Biochemist: The target is a DsrE family protein from Pseudomonadota, and the binder is a nanobody.

Target: MNLLFIVSTPGAGRLLKSLAAACKRKGTRWSCFFTNDGVSILAEPGMEDLSCCAQRVVVCEHSWARFMGDKPCPVELGSQTQNSIMVGEADRIVSL

Starting nanobody: EVQLVESGGGVVQPGGSLRLSCAASGFILSRDQLYWYRQAAGIERELIASINTGGKTAYVDSVKGRFTISRDNSENTMYLQMNSLRAEDTGLYYCARRDVSSSALRPSRLYWGQGTLVTVSS

Backbone model:
Amino acid sequence: MNLLFIVSTPGAGRLLKSLAAACKRKGTRWSCFFTNDGVSILAEPGMEDLSCCAQRVVVCEHSWARFMGDKPCPVELGSQTQNSIMVGEADRIVSL
Amino acid sequence: EVQLVESGGGVVQPGGSLRLSCAASGFILSRDQLYWYRQAAGIERELIASINTGGKTAYVDSVKGRFTISRDNSENTMYLQMNSLRAEDTGLYYCARRDVSSSALRPSRLYWGQGTLVTVSS
């Protein structure tokens, strides 16, 4: 089972951590695509562990530029093409 | 085999300059997101600069205006030009890459070099 979290809100960081921990306990593969205001979560403490446990962590390049400006992005920058690929490969999608 | 090899570190006085190099083999640098990290003693590794596949650069505030990341695709090499060096810039500098062309069947992860030491001493 391959689970995709699409993270588009800035308040979802704690929930995402909880869901990621549940996926680890169950051995479920999971990935994230960050978009809109959700990209700011990557600046929160404790978010650096996501790339360690996730199948793939991608952030929308336009959203990163808009909300995070000129900060270097610690995860993969991607496009709507990459979002489409990740959606097409997921068994379940959860919007956060 | 896939390798990143840093070079150009050394001892320099405050206000001085160094140019770090990151030579790649086994892959084409222009197809990846590329990074410089640094690690001072007793501190976690810090992301300081990046250059994406389109050549767009980004820097943390502590190095902005002093450091410049670049790449030379013909030499398959990334660089970090460090100017106006300060004592707090002392540390082990790592280049890293993230393969953004990999399929969803391969985990996306950072690949690291071995590090090159920069010492800024008065």
């Amino acid at each position: 089972m391959n689970l995709l979290f699409i993270v588009s809100t800035p308040g979802a960081g704690r929930l995402l951590k909880s869901l990621a921990a549940a996926c680890k306990r169950k051995g479920t593969r999971w990935s994230c695509f960050f978009t809109n205001d959700g990209v700011s979560i990557l600046a929160e403490p404790g978010m650096e562990d996501l790339s360690c446990c996730a199948q793939r962590v991608v952030v929308c390049e336009h959203s990163w530029a808009r909300f995070m400006g000129d900060k270097p992005c610690p995860v993969e920058l991607g496009s709507q093409t990459q979002n489409s690929i990740m959606v097409g490969e997921a068994d379940r999608i959860v919007s956060l | 085999e896939v390798q990143l090899v840093e070079s150009g570190g050394g001892v320099v006085q405050p206000g001085g300059s160094l140019r770090l190099s990151c030579a790649a083999s086994g892959f084409i640098l222009s197809r990846d997101q590329l990074y410089w990290y640094r690690q001072a003693a007793g501190i976690e590794r810090e992301l300081i600069a990046s250059i994406n596949t389109g050549g767009k650069t980004a820097y943390v505030d502590s190095v902005k205006g002093r450091f410049t990341i670049s790449r030379d695709n013909s030499e398959n090499t990334m660089y970090l030009q460090m100017n106006s060096l300060r004592a707090e810039d002392t540390g082990l500098y790592y280049c890293a890459r993230r393969d953004v062309s990999s399929s969803a069947l391969r985990p996306s992860r950072l690949y690291w070099g071995q590090g090159t030491l920069v010492t800024v001493s008065s």

Where do they meet?

Structural biologist: The target's site spans a loop from D70 to V75, strand residues including N2, L4, S31, R56, E76 and L77, and helical residues including I85, M86 and E89. The nanobody's framework and CDR2 meet the loop, while CDR3 reaches across target E76 and R56 toward E89. All structures and binding changes here are computed predictions, not observations. Numbering is sequential along each chain.

Biochemist: What does T57P/L105F do to the nanobody?

Structural biologist: T57 in CDR2 has no stable contact, and L105 in CDR3 only grazes target Q55. The variant scores above the start and becomes the running best. P57 still makes no lasting contact, but F105 lies against target N2, L3, W30, S31, Q55, E89 and A90, with a backbone hydrogen bond to target R29. The ring probably covers surface that leucine misses, though proline may contribute.

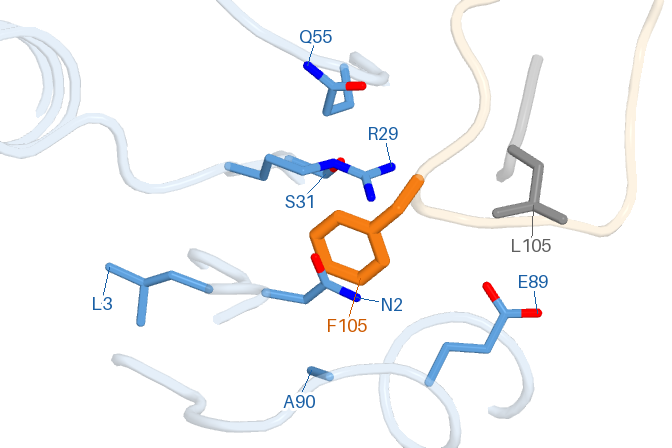
L105F near target N2, S31 and E89, with the old binder overlaid on the new pose, the old side chain gray, the new orange and target residues blue. Only one of the repeated predictions is pictured each time, with dashes for its possible hydrogen bonds; the text follows the consensus of the predictions, so the two can differ.

Biochemist: How about Q33Y/V100N/F105H?

Structural biologist: Q33 in CDR1 hydrogen-bonds to the target's L77 backbone, Q33 and V100 both contact target E76, and F105 covers its patch. This is inferior to the running best by the score. Y33 loses the hydrogen bond, while N100 and H105 only brush the target. Those losses seem to outweigh new bonds from binder Y35 to the target loop.

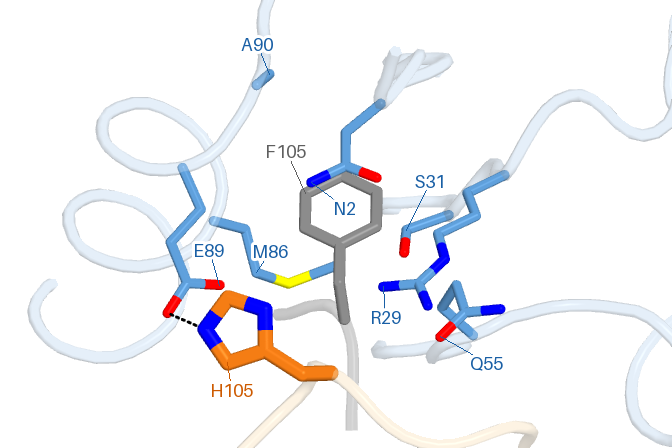
F105H beside target N2, S31, Q55 and E89.

Biochemist: And Y35F/S50W/R98I?

Structural biologist: Y35 in CDR1 and S50 in CDR2 skim the target loop. R98 in CDR3 hydrogen-bonds to the target's P74 backbone and rests against its V75 and E76. The set is predicted to weaken binding, and no reliable pose emerges. Isoleucine's side chain cannot make that bond, and tryptophan may crowd the loop.

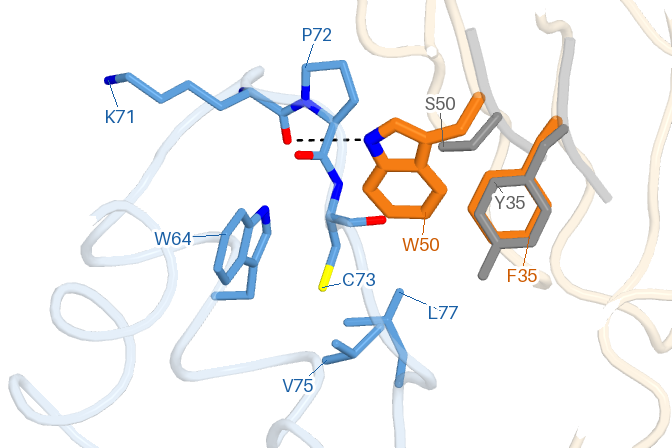
S50W and Y35F near target P72, C73 and V75.

Biochemist: What happens with G54S/K56R in CDR2?

Structural biologist: G54 has no regular partner, and K56 grazes target A65. The pair is predicted to be harmless but brings no gain, so it is not kept. Both new residues brush target E61, probably too lightly to matter.

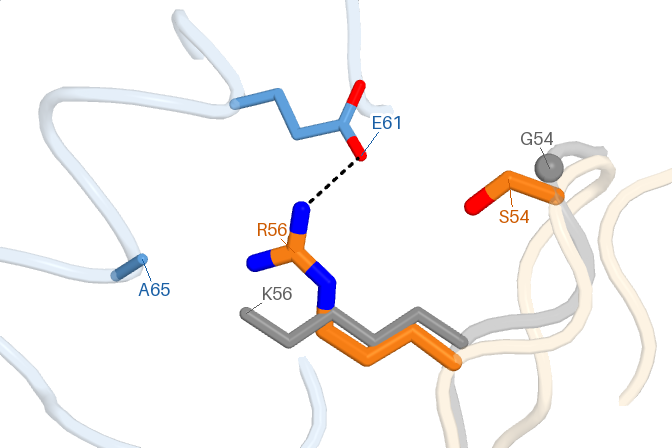
K56R and G54S near target E61 and A65.

Biochemist: And I28P/N52T/K56R?

Structural biologist: I28 in CDR1 makes no stable contact, while N52 and K56 in CDR2 skim target L77 and A65, respectively. This variant is superior by the score and becomes the running best. T52 still skims target L77, and binder R56 grazes target E61, so contacts don't explain the gain. Proline might steady CDR1.

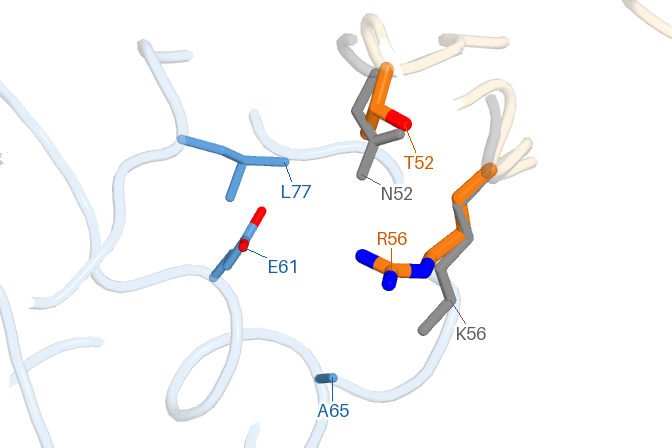
N52T and K56R near target E61, A65 and L77.

Biochemist: What about R98Y/A104S/F105N in CDR3?

Structural biologist: R98 holds the target's P74 backbone, and F105 covers its patch. A104 rests on target M86 and E89, its backbone bonding to target S31 and E89. The variant scores below the running best. Y98 keeps the packing without the hydrogen bond, S104 merely grazes target Q55, and N105 bonds only to target R29. Backbone bonds to target D70 and R56 also vanish, suggesting a widely loosened interface.

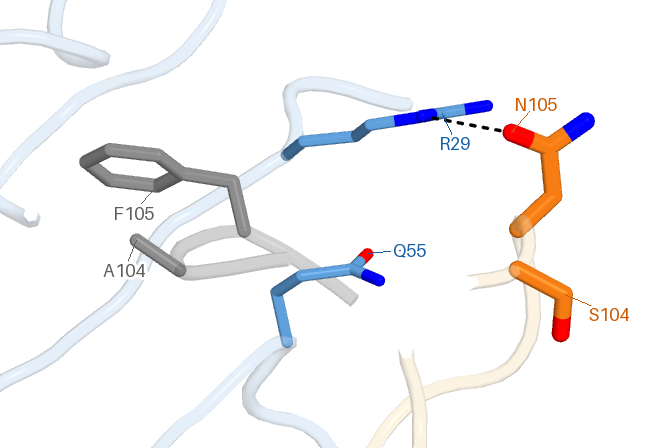
F105N and A104S near target R29 and Q55, with the old binder overlaid on the new pose.

Biochemist: How does Q33F/R98K/S101Q fare?

Structural biologist: Q33 and R98 bond to the target backbone at L77 and P74, and the S101 backbone bonds to target R56. This is predicted to weaken binding greatly. There is no dependable pose to inspect, but phenylalanine cannot replace glutamine's hydrogen bond, and lysine may lack arginine's reach.

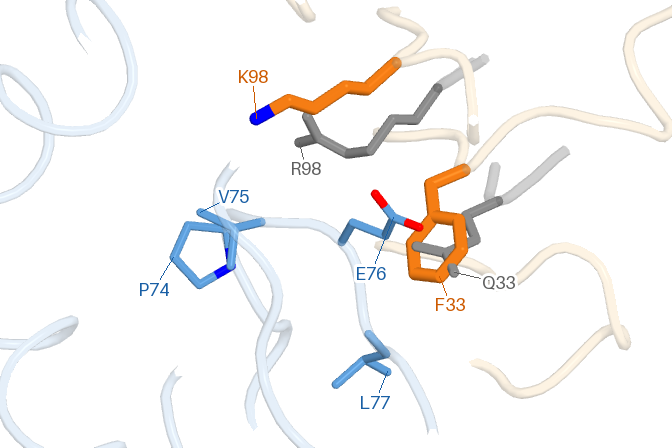
Q33F and R98K beside target P74 through L77.

Biochemist: And Q33F/Y59F?

Structural biologist: Q33 bonds to target L77, and Y59 in CDR2 pairs backbone to backbone with target D70. The variant scores far below the running best. F33 lies against target E76 and L77, but both hydrogen bonds disappear. Packing seems a poor substitute, although neither mutation is tested alone. Because Y59 bonds through its backbone, that loss suggests a local shift.

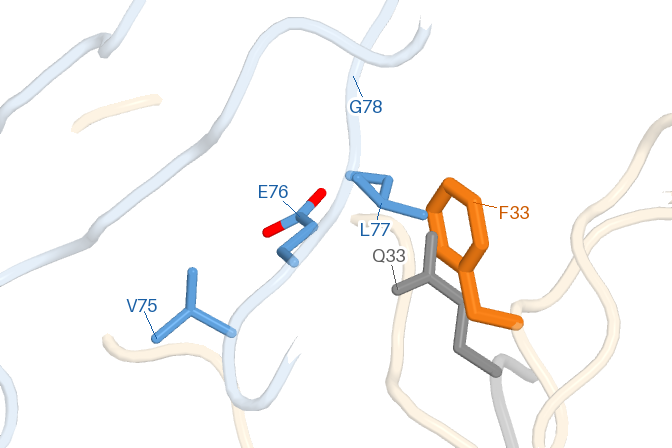
Q33F beside target V75 through G78.

Biochemist: What comes of A104S/F105E?

Structural biologist: A104 sits on target M86 and E89, and F105 spreads over the patch around target N2 and S31. The score is about level, so the running best stays. S104 hydrogen-bonds to target Q55 and E89, and E105 forms a salt bridge with target R29. These polar contacts may compensate for the ring and for a lost bond to target D70.

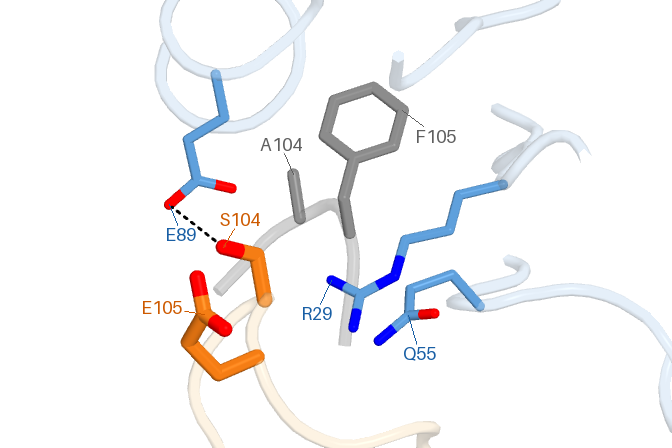
F105E and A104S near target R29, Q55 and E89, with the old binder overlaid on the new pose.

Biochemist: What about S50R/V100S/F105V?

Structural biologist: S50 skims target P72 and C73, V100 now only brushes target R56 and E76, and F105 packs broadly. This is predicted to be very harmful, with no trustworthy pose. Arginine may be too bulky beside the target loop, and valine offers neither a broad ring nor a negative charge.

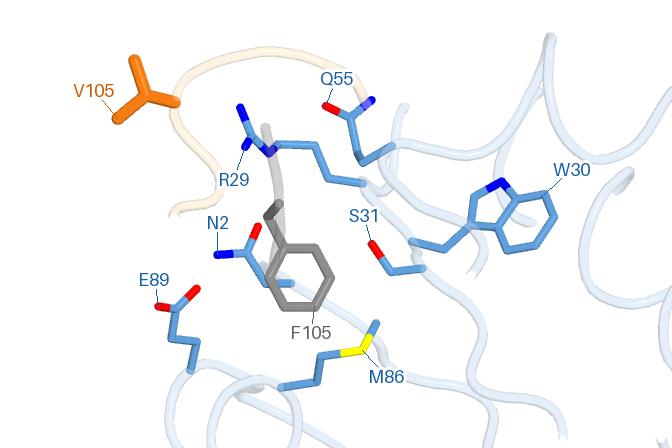
F105V near target N2, S31 and E89, with the variant overlaid on the earlier pose.

Biochemist: And S50G/S101P?

Structural biologist: S50 lightly touches the target loop, and S101 bonds through its backbone to target R56. The pair scores about even with the running best and is not adopted. P101 keeps that bond and adds packing there, so the serine hydroxyl seems dispensable. Elsewhere, gained and lost contacts may cancel.

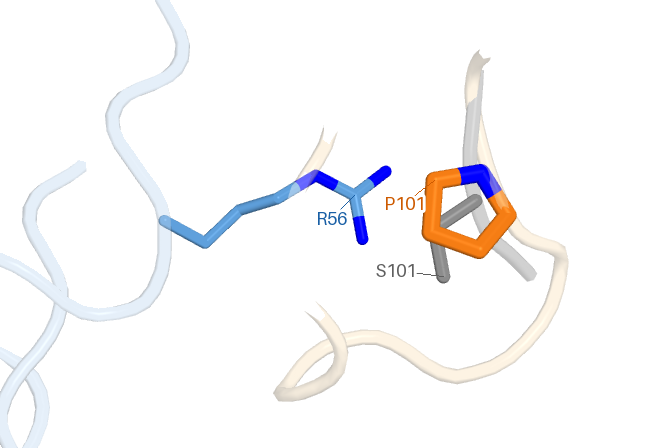
S101P beside target R56.

Biochemist: How does A58D/A104D/S108W do?

Structural biologist: A58 in CDR2 rests on target P72, and A104 on target M86 and E89. S108 in CDR3 contacts target R56 and hydrogen-bonds to target E76. The variant is far inferior by the score and cannot be placed reliably. Aspartate may be unwelcome against proline or beside glutamate, and tryptophan may not fit serine's space.

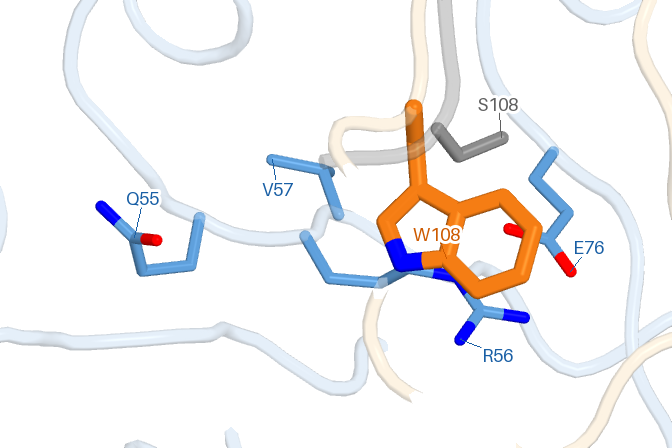
S108W near target R56 and E76, with the variant overlaid on the earlier pose.

Biochemist: What of S50V/F105R?

Structural biologist: S50 grazes target P72 and C73, and F105 covers its patch. This is predicted to be harmful. V50 gains packing on target P72, but R105 makes only a backbone bond to target Q55, and binder A104 loses contacts too. Unlike glutamate, arginine cannot form a salt bridge with target R29, which may leave the missing ring uncompensated.

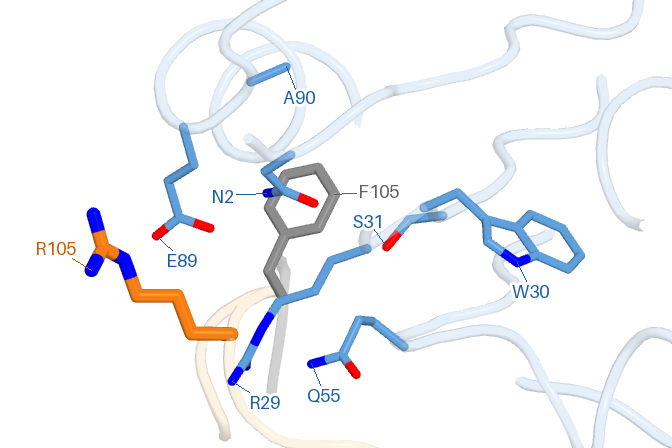
F105R near target R29, S31, Q55 and E89.

Biochemist: And Q33H/S108N?

Structural biologist: Q33 bonds to the target's L77 backbone, and S108 to target E76. The variant scores far below the running best. Both hydrogen bonds survive, although position 33 stops packing on target E76, and framework L47 on target P74. Those modest changes don't readily explain so large a drop.

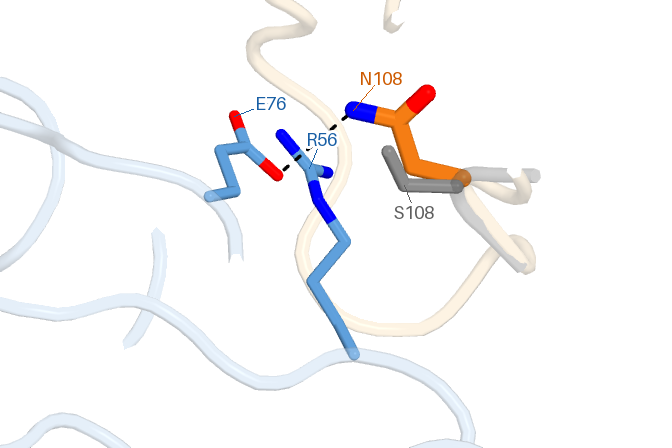
S108N beside target R56 and E76.

Biochemist: What does S101R/S102R/R106K do in CDR3?

Structural biologist: S101 bonds to target R56, S102 skims target I85 and E89, and R106 skims target R29, Q55 and R56. The set is predicted to be harmless, without benefit, and is not retained. The backbone bond to target R56 passes to R102, while K106 stays peripheral. These side chains probably contribute little directly.

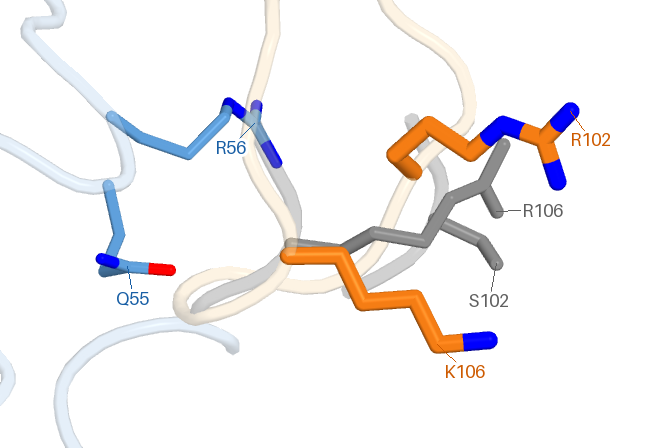
S102R and R106K near target Q55 and R56.

Biochemist: How about Y35A/Y59G/R98K?

Structural biologist: Y35 grazes target C73 and V75, Y59 pairs with the target's D70 backbone, and R98 bonds to the target's P74 backbone while lying against its V75 and E76. By the score, this variant is far inferior to the running best, and its pose is too uncertain to read. Removing two tyrosine rings may unsettle the nanobody's binding face, and lysine may again be a poor stand-in for arginine.

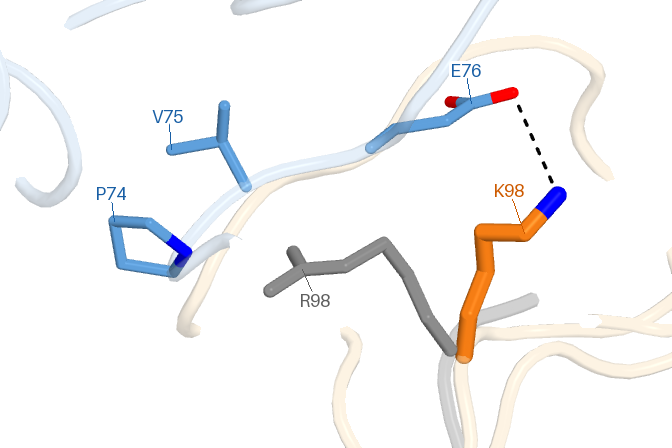
R98K beside target P74, V75 and E76.

Biochemist: And R31N/D99P/R106A?

Structural biologist: R31 in CDR1 and D99 in CDR3 lack stable contacts, and R106 brushes target R29, Q55 and R56. This is predicted to strengthen binding and becomes the running best. The new residues hardly engage the target, but nearby contacts shift. A104 trades its backbone bonds to target S31 and E89 for one to target R56 and adds packing on target I85, while F105 exchanges target L3 for M86. Proline may reshape CDR3, and removing R106 may ease repulsion from the target's arginines, but the effects cannot be separated.

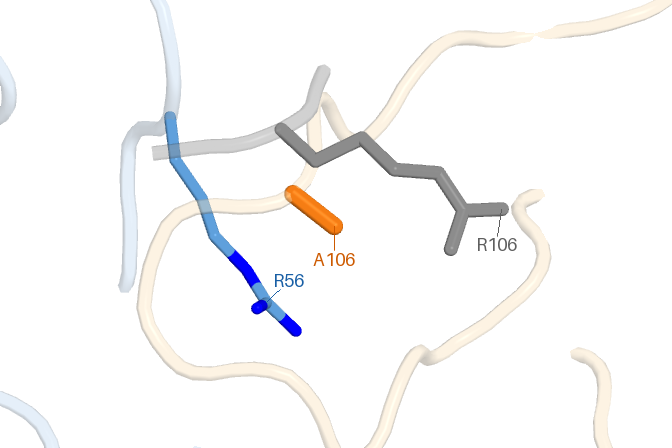
R106A beside target R56.

Biochemist: Which design is best overall?

Structural biologist: That last variant, which carries I28P/R31N/N52T/K56R/T57P/D99P/L105F/R106A. It scores far above the starting nanobody, and its interface is predicted with moderate confidence.

Final nanobody: EVQLVESGGGVVQPGGSLRLSCAASGFPLSNDQLYWYRQAAGIERELIASITTGGRPAYVDSVKGRFTISRDNSENTMYLQMNSLRAEDTGLYYCARRPVSSSAFAPSRLYWGQGTLVTVSS

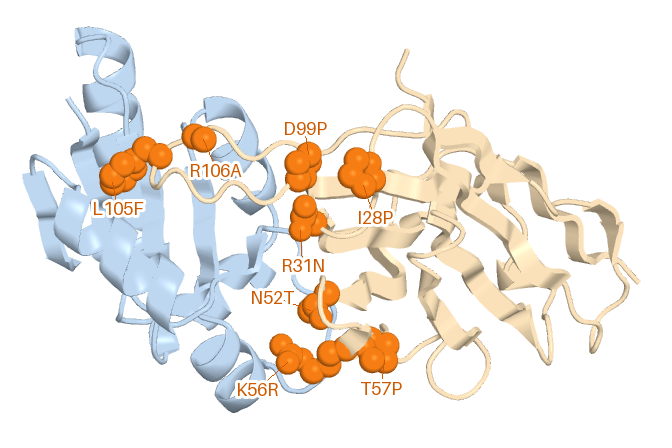
The whole final complex, with the target pale blue, the binder pale orange and the side chains that differ from the start as orange spheres.

Biochemist: So what does this target want from a binder?

Structural biologist: The predictions favor glutamine at binder position 33 and arginine at 98, hydrogen-bonding to the target backbone at L77 and P74, and a small serine at 108, bonding to target E76. Every variant replacing one of these scores lower, even with a similar side chain, though always alongside other mutations. In the final model, binder L47, A58 and V60 supply nonpolar packing on the target loop's prolines, the Y59 backbone and K64 engage target D70, and binder R56 forms a salt bridge with target E61.

In CDR3, the predictions favor phenylalanine at 105, spread over target N2, L4, S31, M86, E89 and A90, beside a small residue at 104. Glutamate at 105 with serine at 104 scores about level, whereas variants with histidine, asparagine, valine or arginine at 105 fall behind. Target R56 is met largely by the CDR3 backbone, so the side chains at 101 and 102 seem free to vary. Each improving variant also adds a proline that makes no stable contact, which hints that stiffer loops help without proving it.

Keeping in mind that no mutation is tested alone, the predictions argue against aromatic rings at 33, bulky side chains at 50 or 108, and aspartate at 58 or 104.